The target is a kininogen-type cystatin domain from the kininogen of Atlantic salmon, Salmo salar. Its site spans a sheet of strands, part of a helix and nearby loops. The starting design, a 72-residue minibinder, meets this surface mainly through its second helix and second strand.

Target sequence: CDDKDVEAAVDLALVKYNQKLPYGNQLALYQILESSKAQNDSCTQYFVEFNSRVTDCPAGGDKVWRDCDYLPTGNKVPRPCKATVHMSETDKKVLAVFCDPVEAP

Starting binder: SDLILRYRPGESDMSLEERIAEARRRFEEFKRRVEAEYGPAAAAMAQRVFDAFVDALRRLGPQDFQFQLFHN

Co-folded model of the target and the binder:
């Protein structure tokens, strides 16, 4: 496996996280921090740690995080995220994802 | 089937520790399914995500938290 597989795992995690947001704005990837993997035959389990930033795209909208712009003011502190993703040739599944919360409204 | 654990201030009568205990019980059910379907490494990795969630809850207190679990 190479860095493309880690990036794919992070992309899947963010897409899923953003799909389940009940309100607020989507997160986009800022920096991949750490990854680890466990491989068995043709299946790989990924644990990924990454920072994300809040974007100008609303939760529930039609855009994916890659097409969203970071919010420019008051939000320069990246939001830590961790996720577990299962990847095989036939199955790609986000199992768990958690990002630090948005500051309370 | 997806499981989303949400914690909002004032949404429940439960204390923070009671909510953590409930979340842990539900996570343990999920973890058993992950281990059975994806193996012990995947289960251990999911545990690391849950531990980060609990750590954040205790560090930050009552805030709008989400922990998202996804299972077929």
């Amino acid at each position: 496996c190479d860095d493309k597989d880690v990036e794919a795992a992070v992309d899947l995690a963010l897409v899923k996280y953003n799909q389940k947001l009940p309100y607020g704005n989507q997160l986009a990837l800022y920096q991949i921090l750490e990854s680890s993997k466990a491989q068995n035959d043709s299946c790989t389990q990924y644990f990924v740690e990454f920072n994300s930033r809040v974007t100008d795209c609303p939760a529930g909208g039609d855009k994916v995080w890659r097409d969203c712009d970071y919010l420019p003011t008051g939000n320069k502190v990246p939001r830590p995220c961790k996720a577990t993703v299962h990847m095989s040739e036939t199955d790609k599944k986000v199992l768990a994802v958690f990002c630090d919360p948005v500051e309370a409204p | 089937s997806d499981l989303i654990l949400r914690y909002r201030p004032g949404e429940s009568d439960m204390s923070l520790e009671e909510r953590i205990a409930e979340a842990r019980r539900r996570f343990e059910e999920f973890k058993r399914r992950v281990e059975a379907e994806y193996g012990p490494a995947a289960a251990a990795m999911a545990q690391r995500v849950f531990d980060a969630f609990v750590d954040a809850l205790r560090r930050l207190g009552p805030q709008d938290f989400q922990f998202q679990l996804f299972h077929n």

Every structure and binding effect here is computed rather than measured. Each trial alters the parent, meaning the best design so far.

## Trial 1: Phe65→His

True or false: Phe65→His strengthens binding to the target.

Prediction: False; binding is essentially unchanged. On the binder's second strand, Phe65 rests against the target's Phe98 and Pro101. The smaller, more polar histidine keeps only Pro101, which binder Gln63 now also reaches, perhaps in compensation. The parent stays.

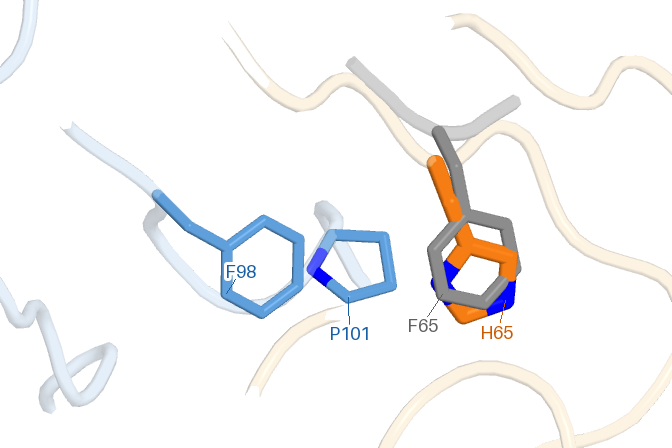
Phe65→His beside target Phe98 and Pro101, with the old side chain gray, the new one orange and target residues blue. These views use one predicted model apiece and draw its polar contacts as dashes; the discussion ignores those that don't recur across predictions.

## Trial 2: Ala46→Leu

Would the Ala46→Leu variant bind more weakly than the parent, or more strongly?

Prediction: Probably neither; roughly equal. Ala46, in the binder's second helix, makes a backbone hydrogen bond to target Thr84. Leucine trades this for nonpolar contact with target Leu95 and Ala96, while packing on target Val97 is lost elsewhere. The swap is set aside.

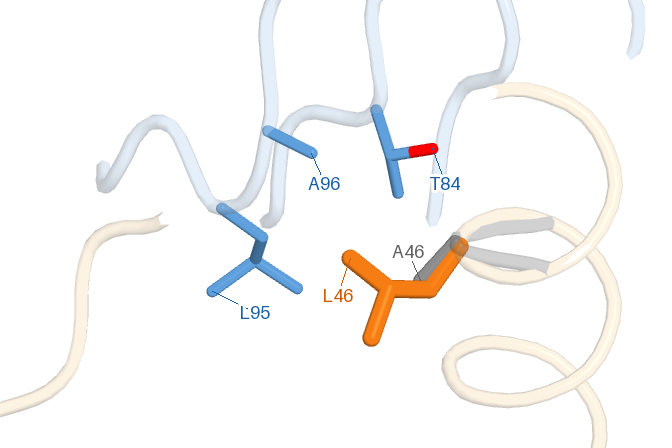
Ala46→Leu with target Thr84, Leu95 and Ala96.

## Trial 3: Arg8→Asp

So if I introduce Arg8→Asp, does binding go down?

Prediction: No, it holds steady. Arg8, in a binder loop, leans on target Tyr23, whereas the short aspartate finds no lasting partner. That contact therefore seems dispensable. We keep the parent.

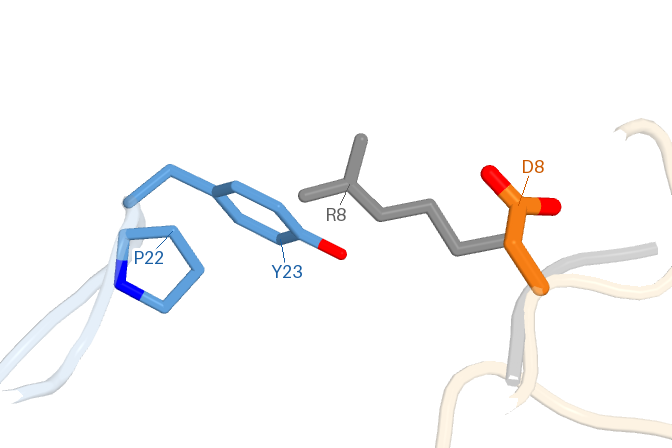
Arg8→Asp near target Pro22 and Tyr23.

## Trial 4: Arg8→Phe and Phe70→Asp

Is Arg8→Phe with Phe70→Asp deleterious to binding?

Prediction: No, the pair is neutral. Phe8 preserves the contact with target Tyr23. On the second strand, Asp70 gives up the ring's packing against target Lys20, Val94 and Val97, but forms a salt bridge with Lys16 and retains the backbone bond to Leu95. Charge pairing may offset the lost packing. Neither swap is kept.

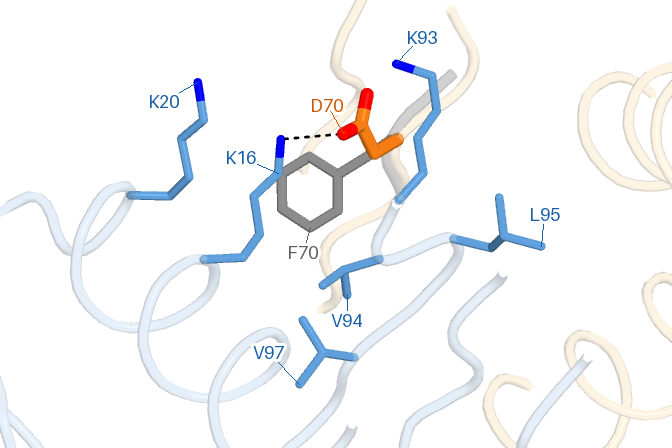
Phe70→Asp among target Lys16, Lys20, Val94, Leu95 and Val97.

## Trial 5: Ala46→Leu and Phe67→Leu

True or false: Ala46→Leu with Phe67→Leu would cost the binder some binding.

Prediction: False; it gains slightly. Leu46 meets target Leu95. On the second strand, Phe67 covers target Ala96 and Phe98, while its replacement only grazes Val97 and Phe98. These contacts do not explain the gain. Since Ala46→Leu alone is neutral, the benefit may come from Leu67 or from the combination. Both swaps enter the parent.

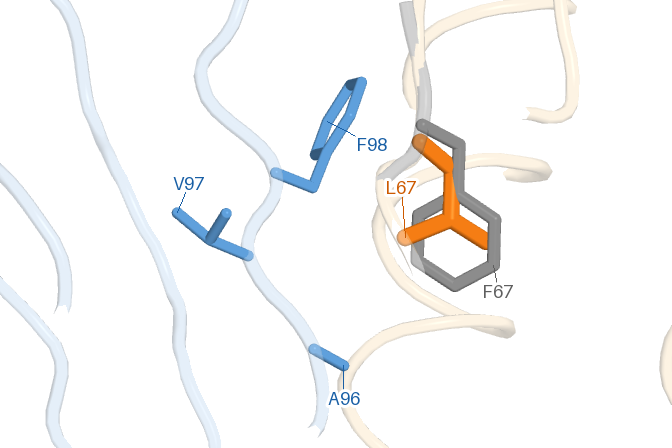
Phe67→Leu with target Ala96, Val97 and Phe98.

## Trial 6: Phe65→Tyr

Could you assess whether Phe65→Tyr makes this a better or a worse binder?

Prediction: A better binder. Tyrosine lies against target Phe98 and Pro101 just as phenylalanine does, with no new hydrogen bond to the target, so the contacts leave the cause open. A full-sized ring with a polar tip may suit a partly exposed spot, whereas the smaller histidine loses Phe98. Tyr65 is carried forward.

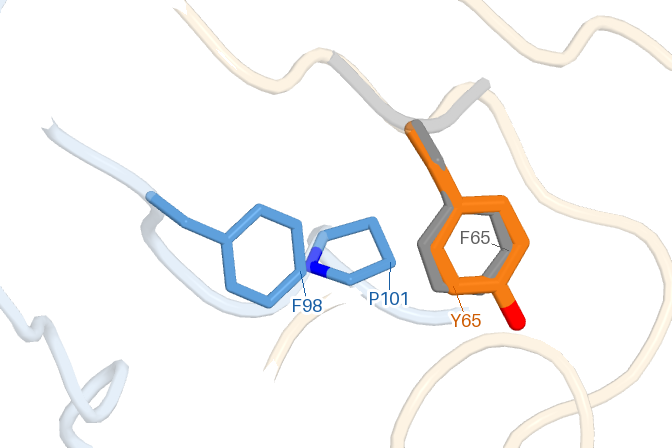
Phe65→Tyr beside target Phe98 and Pro101.

## Trial 7: Tyr38→Lys

True or false: Tyr38→Lys strengthens binding.

Prediction: False; binding hardly moves. From the binder's first helix, Tyr38 touches target His86 and Leu95. Lysine keeps only Leu95, plausibly through its hydrocarbon stem, suggesting that the ring is optional. The parent stands.

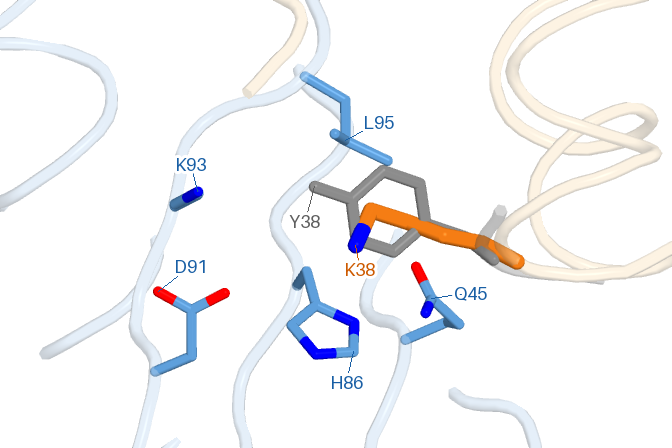
Tyr38→Lys near target His86, Lys93 and Leu95.

## Trial 8: Gln68→Met

Would the Gln68→Met variant bind more weakly than the parent, or more strongly?

Prediction: Slightly more strongly, most likely. This second-strand position loses a hydrogen bond to the backbone of target Tyr17, yet still packs against Tyr17 and Lys20 and pairs with the backbone of Val97. Nonpolar methionine may better suit that aromatic ring and lysine stem. Binder Gln66 also gains contact with target Pro22. Met68 joins the parent.

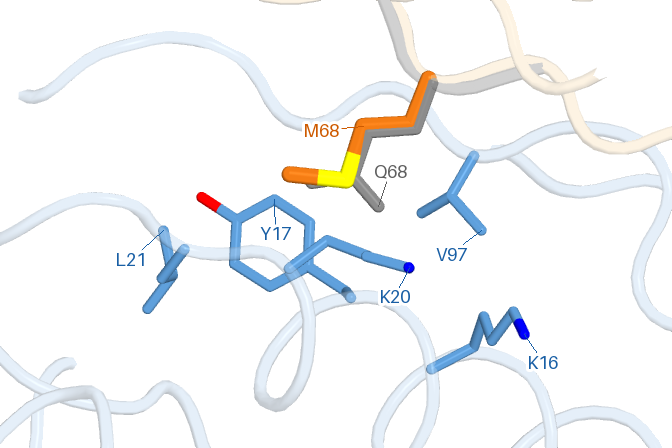
Gln68→Met among target Tyr17, Lys20 and Val97.

## Trial 9: Arg48→Met and Ala52→Val

So if I introduce Arg48→Met and Ala52→Val, does binding go down?

Prediction: No, it stays level. Both sit in the second helix. Methionine keeps arginine's contact with target Phe47 but loses its hydrogen bond to Ser36 and salt bridge with Glu49. Valine adds target Phe98 to alanine's contact with Lys82. The effects may cancel, or both may be small. Neither swap is adopted.

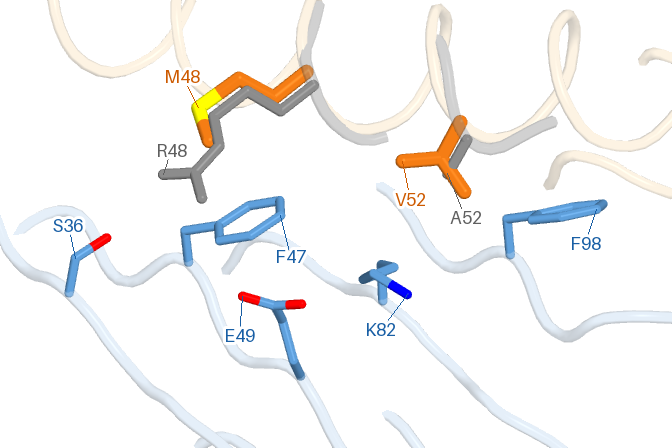
Arg48→Met and Ala52→Val with target Ser36, Phe47, Glu49, Lys82 and Phe98.

## Trial 10: Asp64→Ala

Is Asp64→Ala deleterious to binding?

Prediction: Yes, deleterious. Asp64, in the loop before the second strand, hydrogen-bonds to target Tyr23. Alanine's methyl group cannot, and merely brushes Tyr23 and Pro101. Binder Arg6 also loses Tyr23, and binder Arg59 loses its salt bridge with target Asp100. The aspartate may help organize these polar contacts, and it stays.

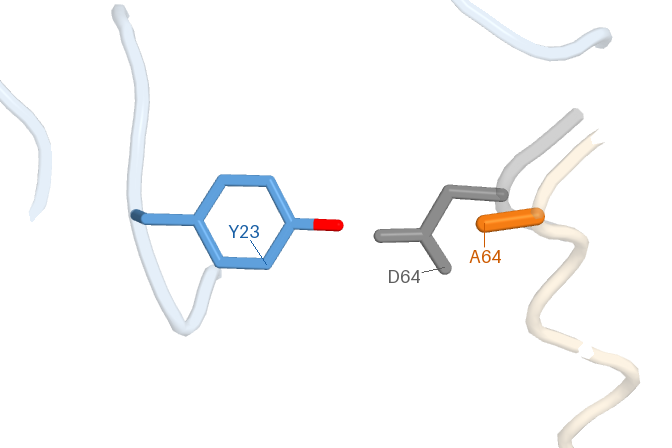
Asp64→Ala beside target Tyr23.

## Trial 11: Arg48→Leu

True or false: Arg48→Leu would cost the binder some binding.

Prediction: False; binding is retained. Like methionine, leucine stays against target Phe47 while giving up the polar links to Ser36 and Glu49. Those links seem to add little, perhaps because water competes for them. The parent is unchanged.

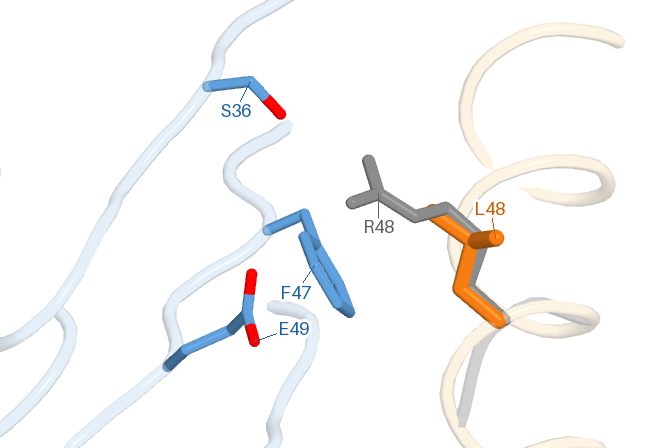
Arg48→Leu with target Ser36, Phe47 and Glu49.

## Trial 12: Gln66→Asp

Can you judge whether Gln66→Asp gives a better or a worse binder?

Prediction: Neither; it stays comparable. Gln66, on the second strand, rests on target Pro22, which the shorter aspartate only skims. Binder Arg6 also lets go of target Tyr23, so neither contact looks essential. The parent keeps glutamine.

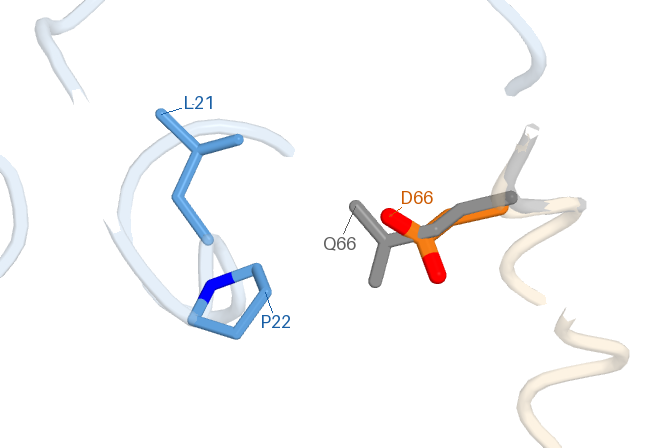
Gln66→Asp near target Leu21 and Pro22.

## Trial 13: Val49→Tyr

True or false: Val49→Tyr strengthens binding.

Prediction: False; binding gets far weaker. Val49, in the second helix, nestles among target Phe47, Lys82, Ala83 and Ala96. Tyrosine loses Phe47, reaches Phe98 and hydrogen-bonds to Ala83 and Thr84. Despite the added bonds, its bulky, polar-tipped ring probably disturbs the close fit of helix against sheet. Valine remains.

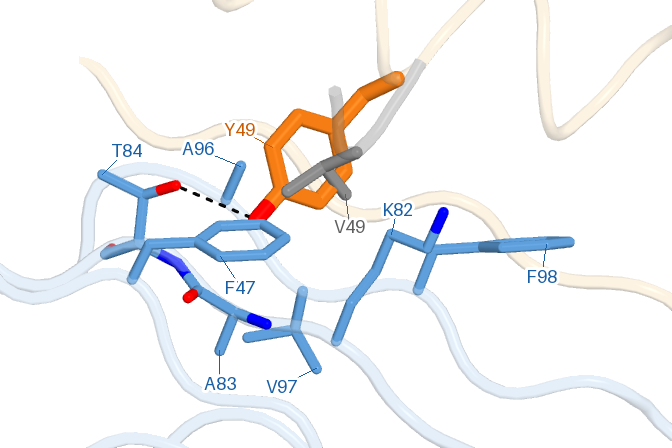
Val49→Tyr among target Phe47, Lys82, Ala83, Thr84, Ala96 and Phe98.

## Trial 14: Ala52→Tyr and Leu67→Val

Would a variant with Ala52→Tyr and Leu67→Val bind more weakly than the parent, or more strongly?

Prediction: More weakly, most likely. Tyr52 keeps target Lys82, adds Phe98 and hydrogen-bonds to Asp100. Val67 touches target Phe98, as the parent's leucine does. Crowding by tyrosine or a poorer fit of valine could be responsible, but this trial cannot separate them. Both swaps are dropped.

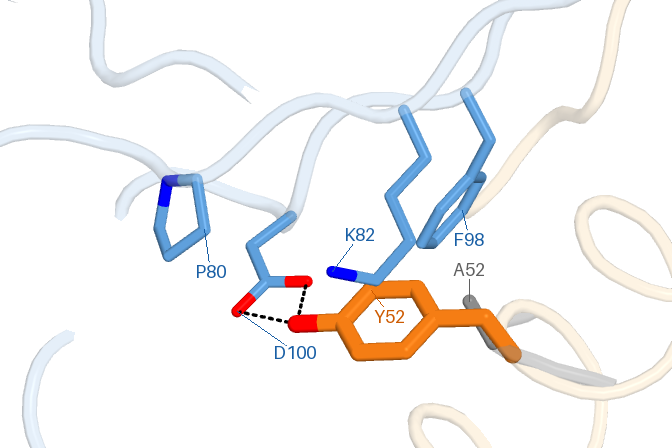
Ala52→Tyr with target Pro80, Lys82, Phe98 and Asp100.

## Trial 15: Phe70→Trp

So if I introduce Phe70→Trp, does binding go down?

Prediction: Yes, it drops. Tryptophan retains target Lys16, Lys20, Val94 and the backbone bond to Leu95, and adds Ala96 and Val97. Binder Arg6 and Arg48 lose hydrogen bonds, but they also do so in the neutral Gln66→Asp trial. With the small aspartate tolerated here in a paired swap, excess bulk is a plausible cause. Phenylalanine stays.

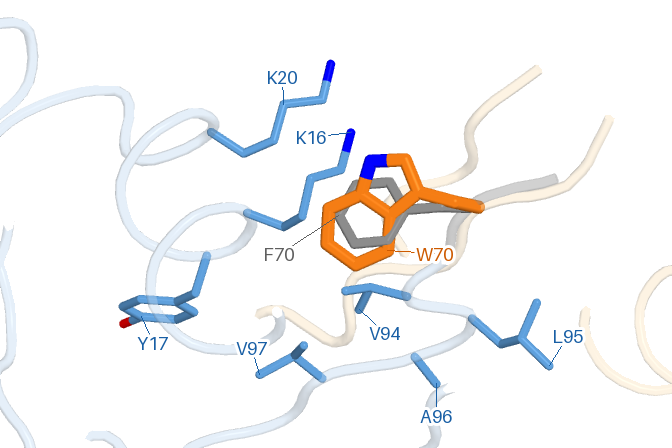
Phe70→Trp among target Lys16, Lys20, Val94, Leu95, Ala96 and Val97.

## What the target wants

The best design carries Ala46→Leu, Phe65→Tyr, Phe67→Leu and Gln68→Met. It is predicted to bind far better than the start, and its interface is modelled with confidence.

Final binder: SDLILRYRPGESDMSLEERIAEARRRFEEFKRRVEAEYGPAAAAMLQRVFDAFVDALRRLGPQDYQLMLFHN

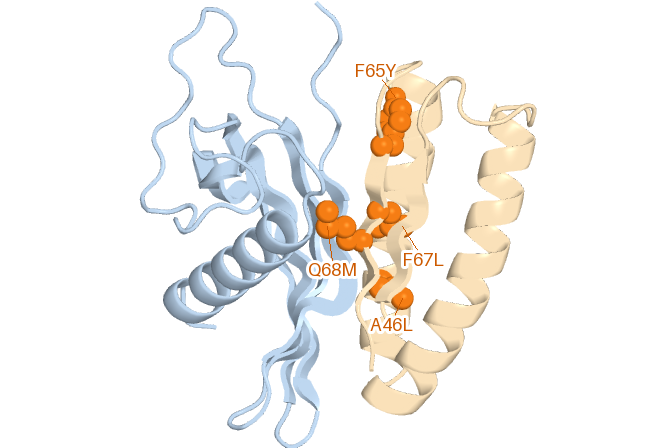
The final complex, with the target pale blue, the binder pale orange and side chains that differ from the start as orange spheres.

The predictions favor a binder strand whose positions 68 and 70 pair with the backbone of target Val97 and Leu95. Along it, they prefer tyrosine at 65 against target Phe98 and Pro101 and, slightly, methionine at 68 against target Tyr17 and Lys20. Leucines at binder positions 46 and 67 bring a small predicted gain together.

On the binder's second helix, they favor a compact nonpolar residue at 49. Binder Met45 and Phe53 also lie against the sheet, though neither is tested. In the loop, position 64 appears to need a hydrogen-bonding partner for target Tyr23, such as aspartate. Binder positions 8, 38, 48 and 66 tolerate the replacements tried.

The predictions argue against tyrosine at 49 above all, and also against alanine at 64, tryptophan at 70, and tyrosine at 52 combined with valine at 67. On this surface, they appear to favor a side chain that fits over one that simply touches more.